The target is a DUF309 domain-containing protein from the Bacteroidota/Chlorobiota group.

Target sequence: MIGSILIDIEEGIKLFNSSDFFAAHDYFEDLWMNAEQKDKLFFQGMVQISVASYHLTHNNLNGAQSQYIKSADKLKNYLPEYYGVNLEKLLNDADKIKRNIANHLVDYRNQIDAGLILKIDFNKK

Starting binder sequence: MEMSEERIEKEVDELIKEIKSYGPKFSPTMLMTFLAELQLSKEEKILAIKIFMEKTKDEPEKFKKALEQGEKELKKLEQ

Modelled complex:
């Protein structure tokens, strides 16, 4: 069913939540490329938060911070929830990560908190 | 809305800086994001891709994947 295929985000969520952030970005990118206009910023934001999370776990803190900012700017348009994704929680958690990175870049004694790896709270409807 | 060629070139320069900073792994995604975020017309996208390819052709180790993506997108736009 074509409509079902265009909005099936569950596999991307599973990849993201297993910390396979490269595969998650790739999945959301395919959804982004095929998205209707109303959804393009949502899927682009999901691509960017996946790329940000990849950079965080591969020690590119500037890349992570940049992509978290860009993803938040897009995903905020879909608050508080979209396609079963709790965006309010996701963006709040990403904001904690952004602040932790910023504090570390100012003073390296402020350690990066490895426990701040993002998970997406998803409620399939 | 139209961007001047000079403005498009400036935006391409910023994209090139970002790709150099992050490395080549996501460079195809970064090119496609760039084209989408600027809300370029078809003709502006063609111009932006051509400027990008011209500026990066001499550094293939850093830009090979983005150049391949740019060629694919250019073919779609010009068909």
């Amino acid at each position: 069913m074509i409509g079902s295929i265009l909005i099936d985000i569950e596999e991307g969520i599973k990849l993201f939540n297993s910390s396979d952030f490269f595969a998650a970005h790739d999945y959301f990118e395919d959804l982004w490329m095929n998205a209707e206009q109303k959804d393009k910023l949502f899927f682009q934001g999901m691509v960017q938060i996946s790329v940000a999370s990849y950079h965080l776990t591969h020690n590119n803190l500037n890349g992570a911070q940049s992509q978290y900012i860009k993803s938040a700017d897009k995903l905020k348009n879909y608050l508080p929830e979209y396609y079963g994704v709790n965006l309010e929680k996701l963006l709040n958690d990403a904001d904690k990560i952004k602040r932790n990175i910023a504090n570390h870049l100012v003073d390296y004694r402020n350690q990066i908190d490895a426990g701040l790896i993002l998970k997406i709270d998803f409620n399939k409807k | 809305m139209e961007m001047s060629e000079e403005r498009i070139e400036k935006e391409v320069d910023e994209l090139i800086k970002e790709i150099k900073s992050y490395g080549p792994k996501f460079s195809p995604t970064m090119l496609m994001t760039f084209l989408a975020e600027l809300q370029l017309s078809k003709e502006e996208k063609i111009l932006a891709i051509k400027i990008f390819m011209e500026k990066t052709k001499d550094e293939p180790e850093k830009f090979k994947k983005a150049l391949e993506q740019g060629e694919k997108e250019l073919k779609k736009l010009e068909q």

All structures here are modelled, and every effect on binding is a computational judgement of the interface, not a measurement.

## Variant 1: positions 37 and 51

With E37D and I51K, the binder ranks lower than its parent, the best design so far. E37, in helix 2, hydrogen-bonds to target Q48 and forms a salt bridge with target K74, while I51 in helix 3 has no steady target contact. The variant's placement is uncertain, so neither edit can be singled out.

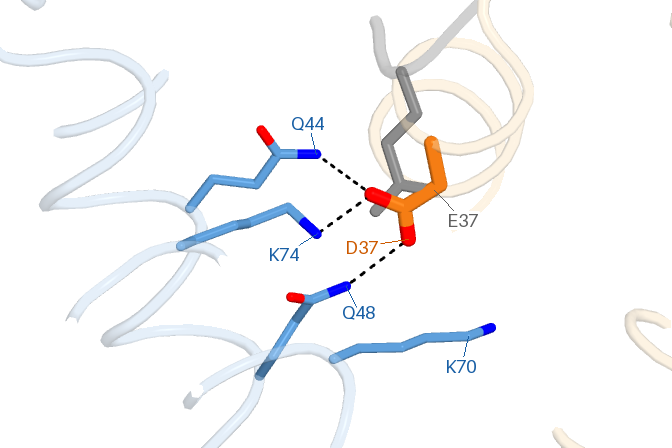
E37D near target Q48 and K74, with the old side chain gray, the new one orange and target residues blue. Dashes in these pictures mark polar contacts in a single prediction; only those that persist from model to model count as bonds in the text.

## Variant 2: positions 22 and 37

Y22L with E37F is predicted to diminish binding greatly. Y22, in helix 1, rests against target G63 and hydrogen-bonds to target S66. No reliable complex emerges, but leucine lacks that hydroxyl, and phenylalanine cannot supply the charge that pairs with target K74.

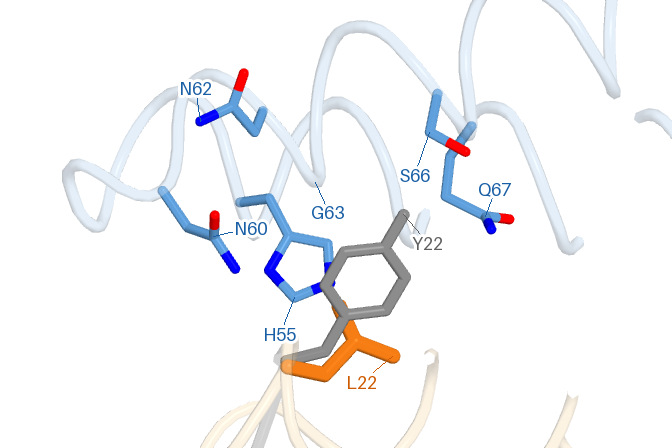
Y22L near target G63 and S66, with the variant overlaid on the parent's pose.

## Variant 3: positions 18 and 26

E18N and F26Y make the modelled interaction much weaker, leaving the pose unresolved. Asparagine gives up helix 1's salt bridge to target K70. The binder's loop residue F26 nestles among target F22, H25, V51, Y54 and H55, where an added hydroxyl may be hard to accommodate.

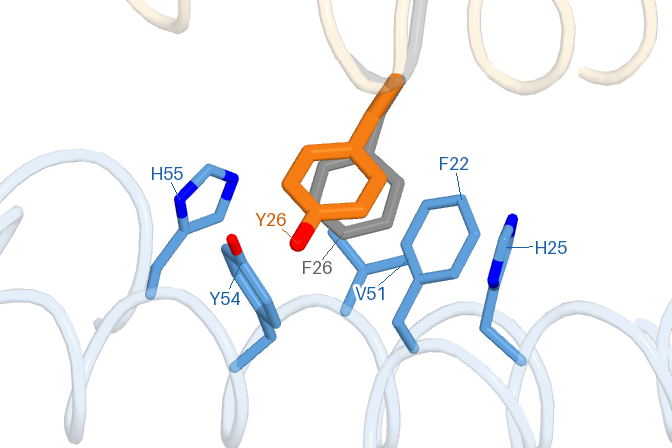
F26Y among target F22, H25, V51, Y54 and H55, superimposed on the parent's pose.

## Variant 4: positions 21, 26, 33 and 37

Combining S21N, F26Y, T33I and E37R gives a design that ranks far lower. Binder S21 only grazes target N60, as T33 does target W32, Q44 and Q48. With no trustworthy pose, plausible culprits are the hydroxyl at 26 and an arginine that could repel target K74.

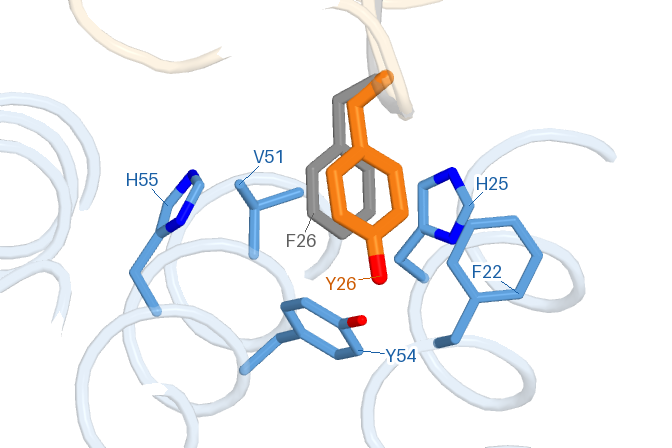
F26Y beside target F22, V51 and Y54, overlaid on the parent's pose.

## Variant 5: positions 29 and 32

The T29F, M32F variant is predicted to bind worse. In helix 2, T29 hydrogen-bonds to target H25 and E29, and M32 leans on target W32. The new arrangement is uncertain, though phenylalanine cannot replace threonine's hydrogen bonds, and two rings may crowd this surface.

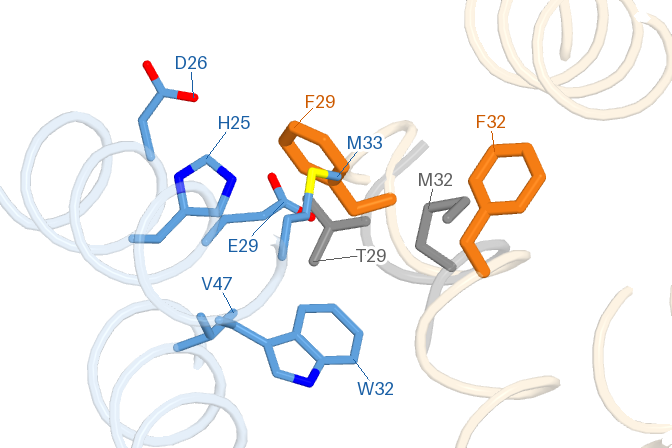
T29F and M32F near target H25, E29 and W32, superimposed on the parent's pose.

## Variant 6: positions 25 and 26

K25S plus F26V is inferior by the score and has no dependable placement. Both edits shrink binder loop residues that lie against target F22 and Y54. Losing lysine's long carbon chain and phenylalanine's ring probably leaves this aromatic patch poorly covered.

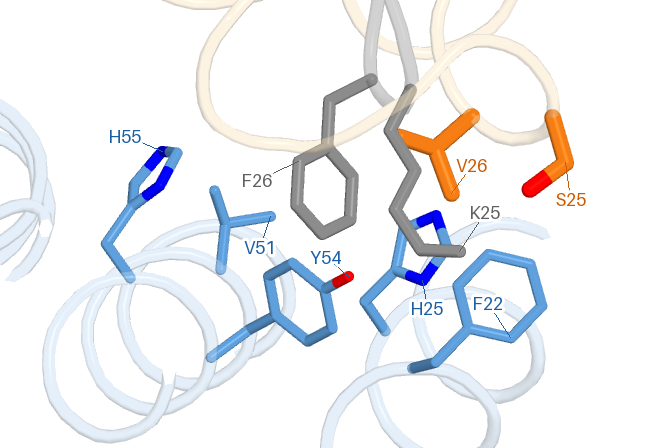
K25S and F26V beside target F22, H25, V51, Y54 and H55.

## Variant 7: positions 22, 26, 32 and 36

Together, Y22M, F26L, M32R and A36K sharply diminish predicted binding. The binder loses the ring at 26 and gains positive charges where M32 and A36 touch target W32. Four simultaneous edits and an unsettled pose leave the cause open.

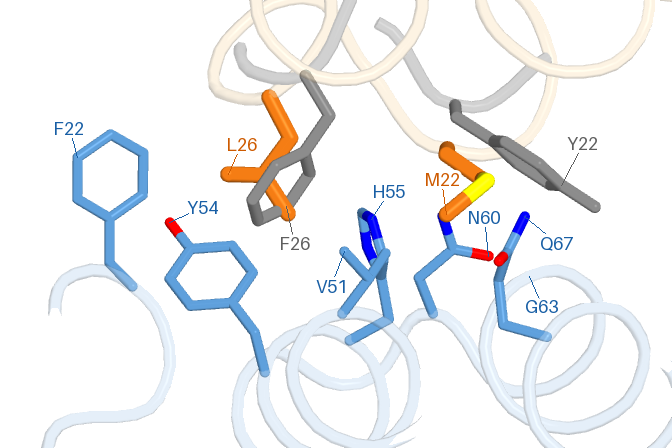
Y22M and F26L near target F22, Y54, H55 and G63.

## Variant 8: positions 18 and 36

After E18H and A36P, the modelled interaction gets weaker and its geometry becomes doubtful. Histidine cannot keep the salt bridge to target K70. Proline, lacking a backbone NH, may also distort helix 2 where it meets target W32.

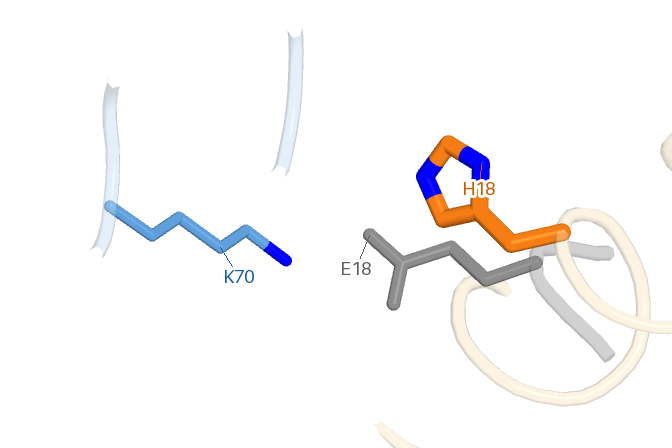
E18H near target K70, overlaid on the parent's pose.

## Variant 9: positions 22, 26, 36 and 37

A binder carrying Y22N, F26I, A36M and E37Q ranks lower. It gives up two aromatic rings, enlarges the residue facing target W32 and neutralizes the partner of target K74. Any of these could matter, and the model offers no firm pose to decide.

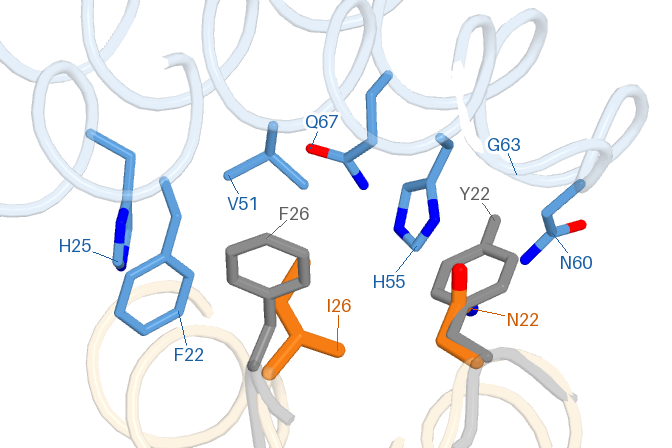
Y22N and F26I near target F22, H55 and G63, superimposed on the parent's pose.

## Variant 10: positions 26 and 36

F26Y paired with A36G is predicted to bind worse, without a clear docking arrangement. Glycine removes the methyl group touching target W32 and tends to loosen helices. Tyrosine at 26 has now lost ground with different partners, which suggests, without proving, that its hydroxyl is unwelcome.

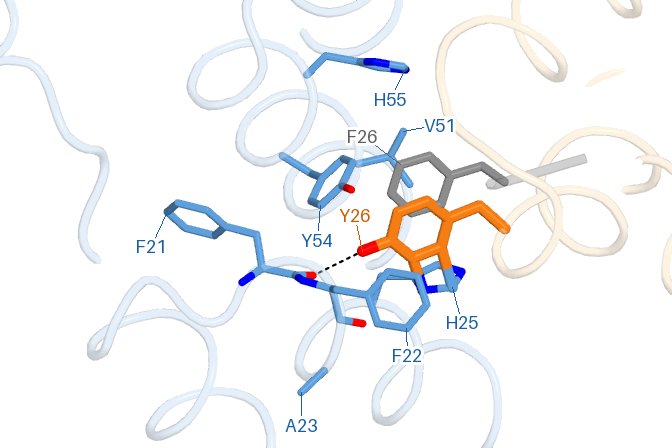
F26Y surrounded by target F22, H25, V51, Y54 and H55.

## Variant 11: positions 22 and 69

Y22M and Q69R are predicted to boost binding, and this variant becomes the parent. M22 trades tyrosine's contacts with target G63 and S66 for one with target H55. In helix 4, Q69 has no steady partner, whereas the longer, positive R69 forms a salt bridge with target E29. That bridge is a likely contributor, although neither edit is tested alone.

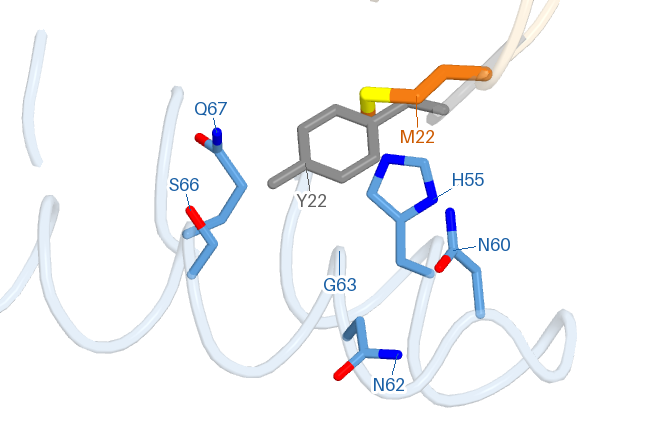
Y22M near target H55, G63 and S66.

## Variant 12: positions 25 and 29

With K25W and T29R, the design is far inferior by the score, and no convincing pose remains. Both residues are bulkier than those they replace. Tryptophan may not fit against target F22 and Y54, and arginine probably cannot reproduce threonine's close hydrogen bonds to target H25 and E29.

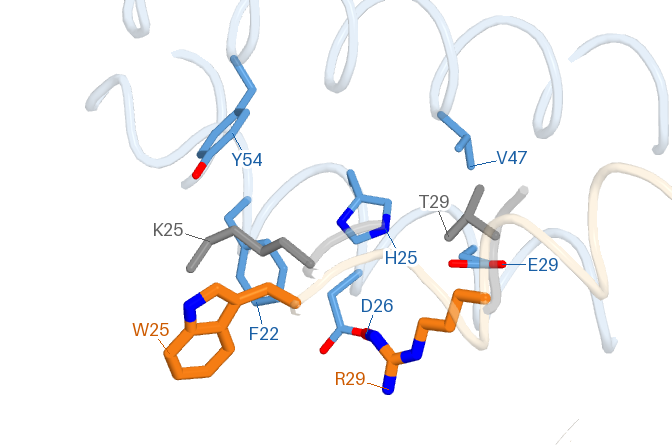
K25W and T29R near target F22, H25, E29 and Y54.

## Variant 13: positions 26, 28, 32 and 36

F26L, P28A, M32K and A36G leave the modelled interaction much weaker. Binder P28 only brushes target E29, but the other edits remove the loop's ring and alter both residues lying against target W32. The pose is unreliable, so the loss cannot be apportioned.

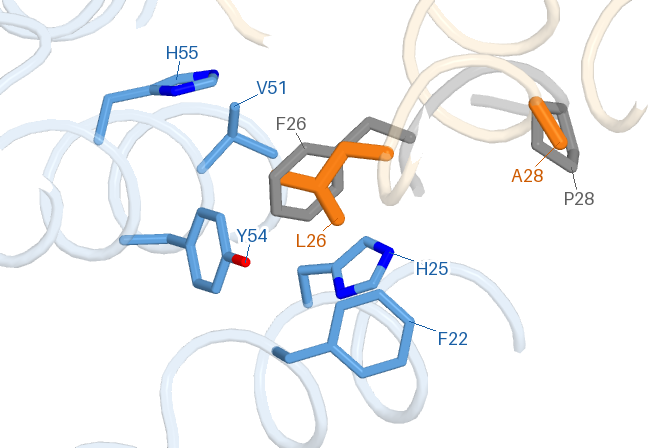
F26L and P28A, shown with target F22, H25, V51, Y54 and H55.

## Variant 14: position 33

T33L alone is predicted to bind better and is carried forward. Threonine in helix 2 hardly reaches target W32, Q44 and Q48, while leucine settles against W32 and Q48. This single edit earns the credit, probably because a longer nonpolar side chain fills spare room beside the tryptophan. Leucine also favors helices more than threonine does.

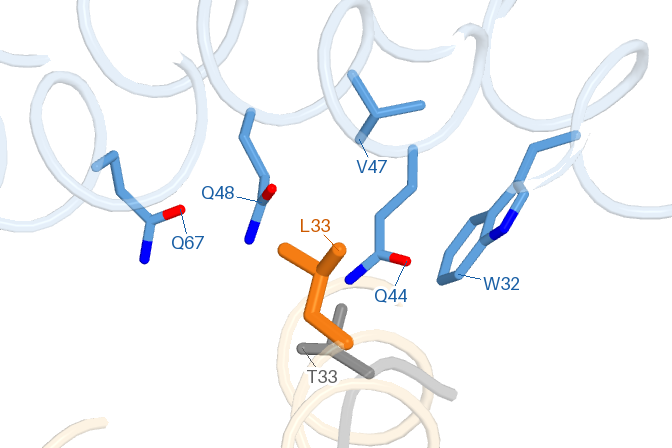
T33L beside target W32, Q44 and Q48.

## Variant 15: position 31

L31F ranks lower than the parent. Neither side chain at this helix 2 position makes steady contact with the target, so contacts do not explain the result. The ring may disturb the binder's own packing.

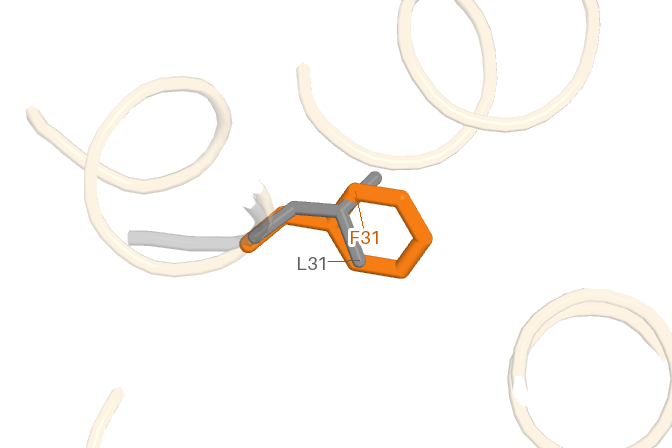
L31F, with no target residue close enough to be drawn.

## Variant 16: positions 36 and 62

A36E with K62L makes the modelled interaction stronger, giving a new parent. E36 touches target W32 as alanine does, and helix 4's position 62 has no steady target contact before or after. Binder L33 now also reaches target Q44. A small adjustment of helix 2 could be responsible, but the two edits cannot be separated.

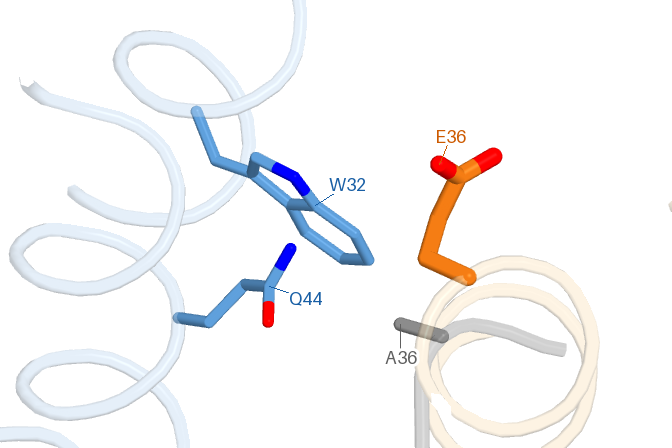
A36E near target W32 and Q44.

## Variant 17: positions 32 and 37

M32S and E37M are predicted to diminish binding severely. S32 still touches target W32, though with a much smaller side chain. M37 makes no steady contact, losing the hydrogen bond to target Q48 and the salt bridge to target K74. The missing charge pair is a likely cause, perhaps compounded by thinner coverage of the tryptophan.

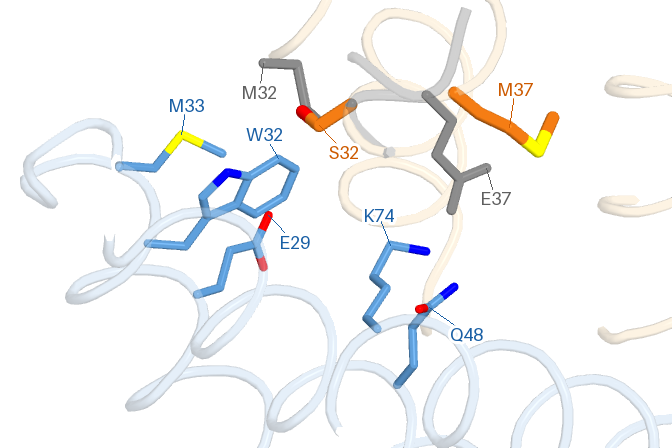
M32S and E37M near target W32, Q48 and K74.

## Variant 18: position 20

K20R ranks about level with the parent, which is kept. This helix 1 edit preserves the positive charge, and neither residue engages the target steadily, consistent with the lack of effect.

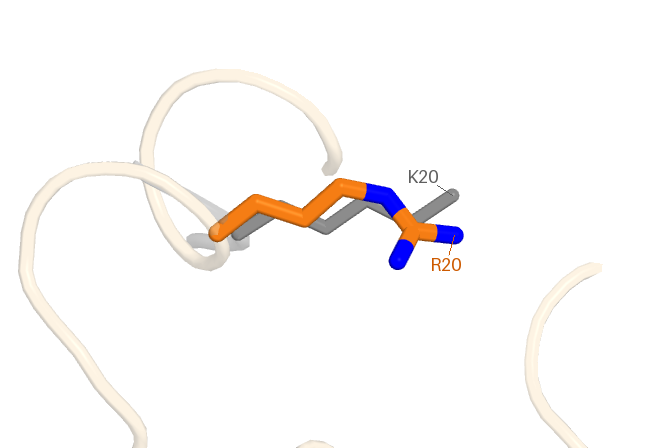
K20R, with no target residue near enough to appear.

## Variant 19: positions 14, 27, 30 and 37

The combination of E14K, S27A, M30L and E37D is superior by the score, and all four edits are kept. Binder positions 14 and 27 remain without steady target contacts, while L30 now skims target Q67. D37 loses the hydrogen bond to target Q48 but keeps the salt bridge to K74. Elsewhere, binder E18 gains a hydrogen bond to target Q67, and S21 a backbone hydrogen bond to target N60.

These new helix 1 contacts may explain the gain, but no edit is isolated. E37D also appears in variant 1, so aspartate's effect there may depend on the surrounding sequence, or I51K may be to blame.

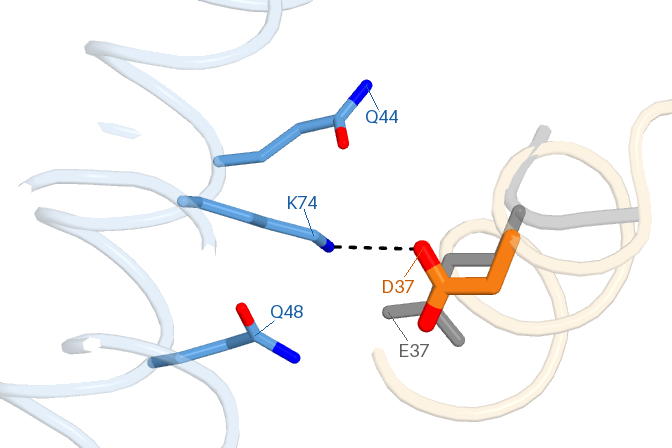
E37D near target Q44, Q48 and K74.

## The resulting binder

Variant 19 is the best design overall, ranking far above the start with a confidently predicted interface. It carries E14K, Y22M, S27A, M30L, T33L, A36E, E37D, K62L and Q69R.

Final sequence: MEMSEERIEKEVDKLIKEIKSMGPKFAPTLLMLFLEDLQLSKEEKILAIKIFMEKTKDEPELFKKALERGEKELKKLEQ

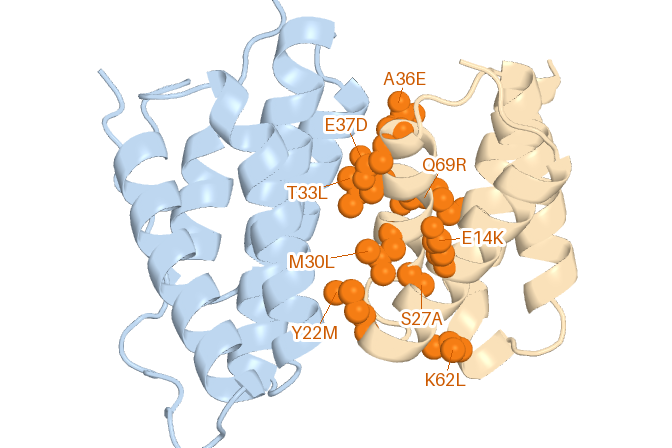
The final complex, with the target pale blue, the binder pale orange and side chains that differ from the start as orange spheres.

## What the target wants

The predictions favor covering two aromatic patches. At the first, binder F26 sits among target F22, H25, V51, Y54 and H55, flanked by the long chains of K25 and M22. At the second, binder M32, L33 and E36 lie against target W32. Leucine at 33 is the only gain traced to one edit.

Around these patches, the predictions favor matched polar groups: an acid at binder position 18 for target K70, an acid at 37 for target K74, arginine at 69 for target E29, and a small hydroxyl-bearing residue at 29 for target H25 and E29.

They argue against replacing F26 or M32, removing either acid, adding bulk at 29, or putting glycine or proline at 36, though each of these is tested only alongside other edits. Phenylalanine at 31 is disfavored on its own, so positions without target contacts also deserve care.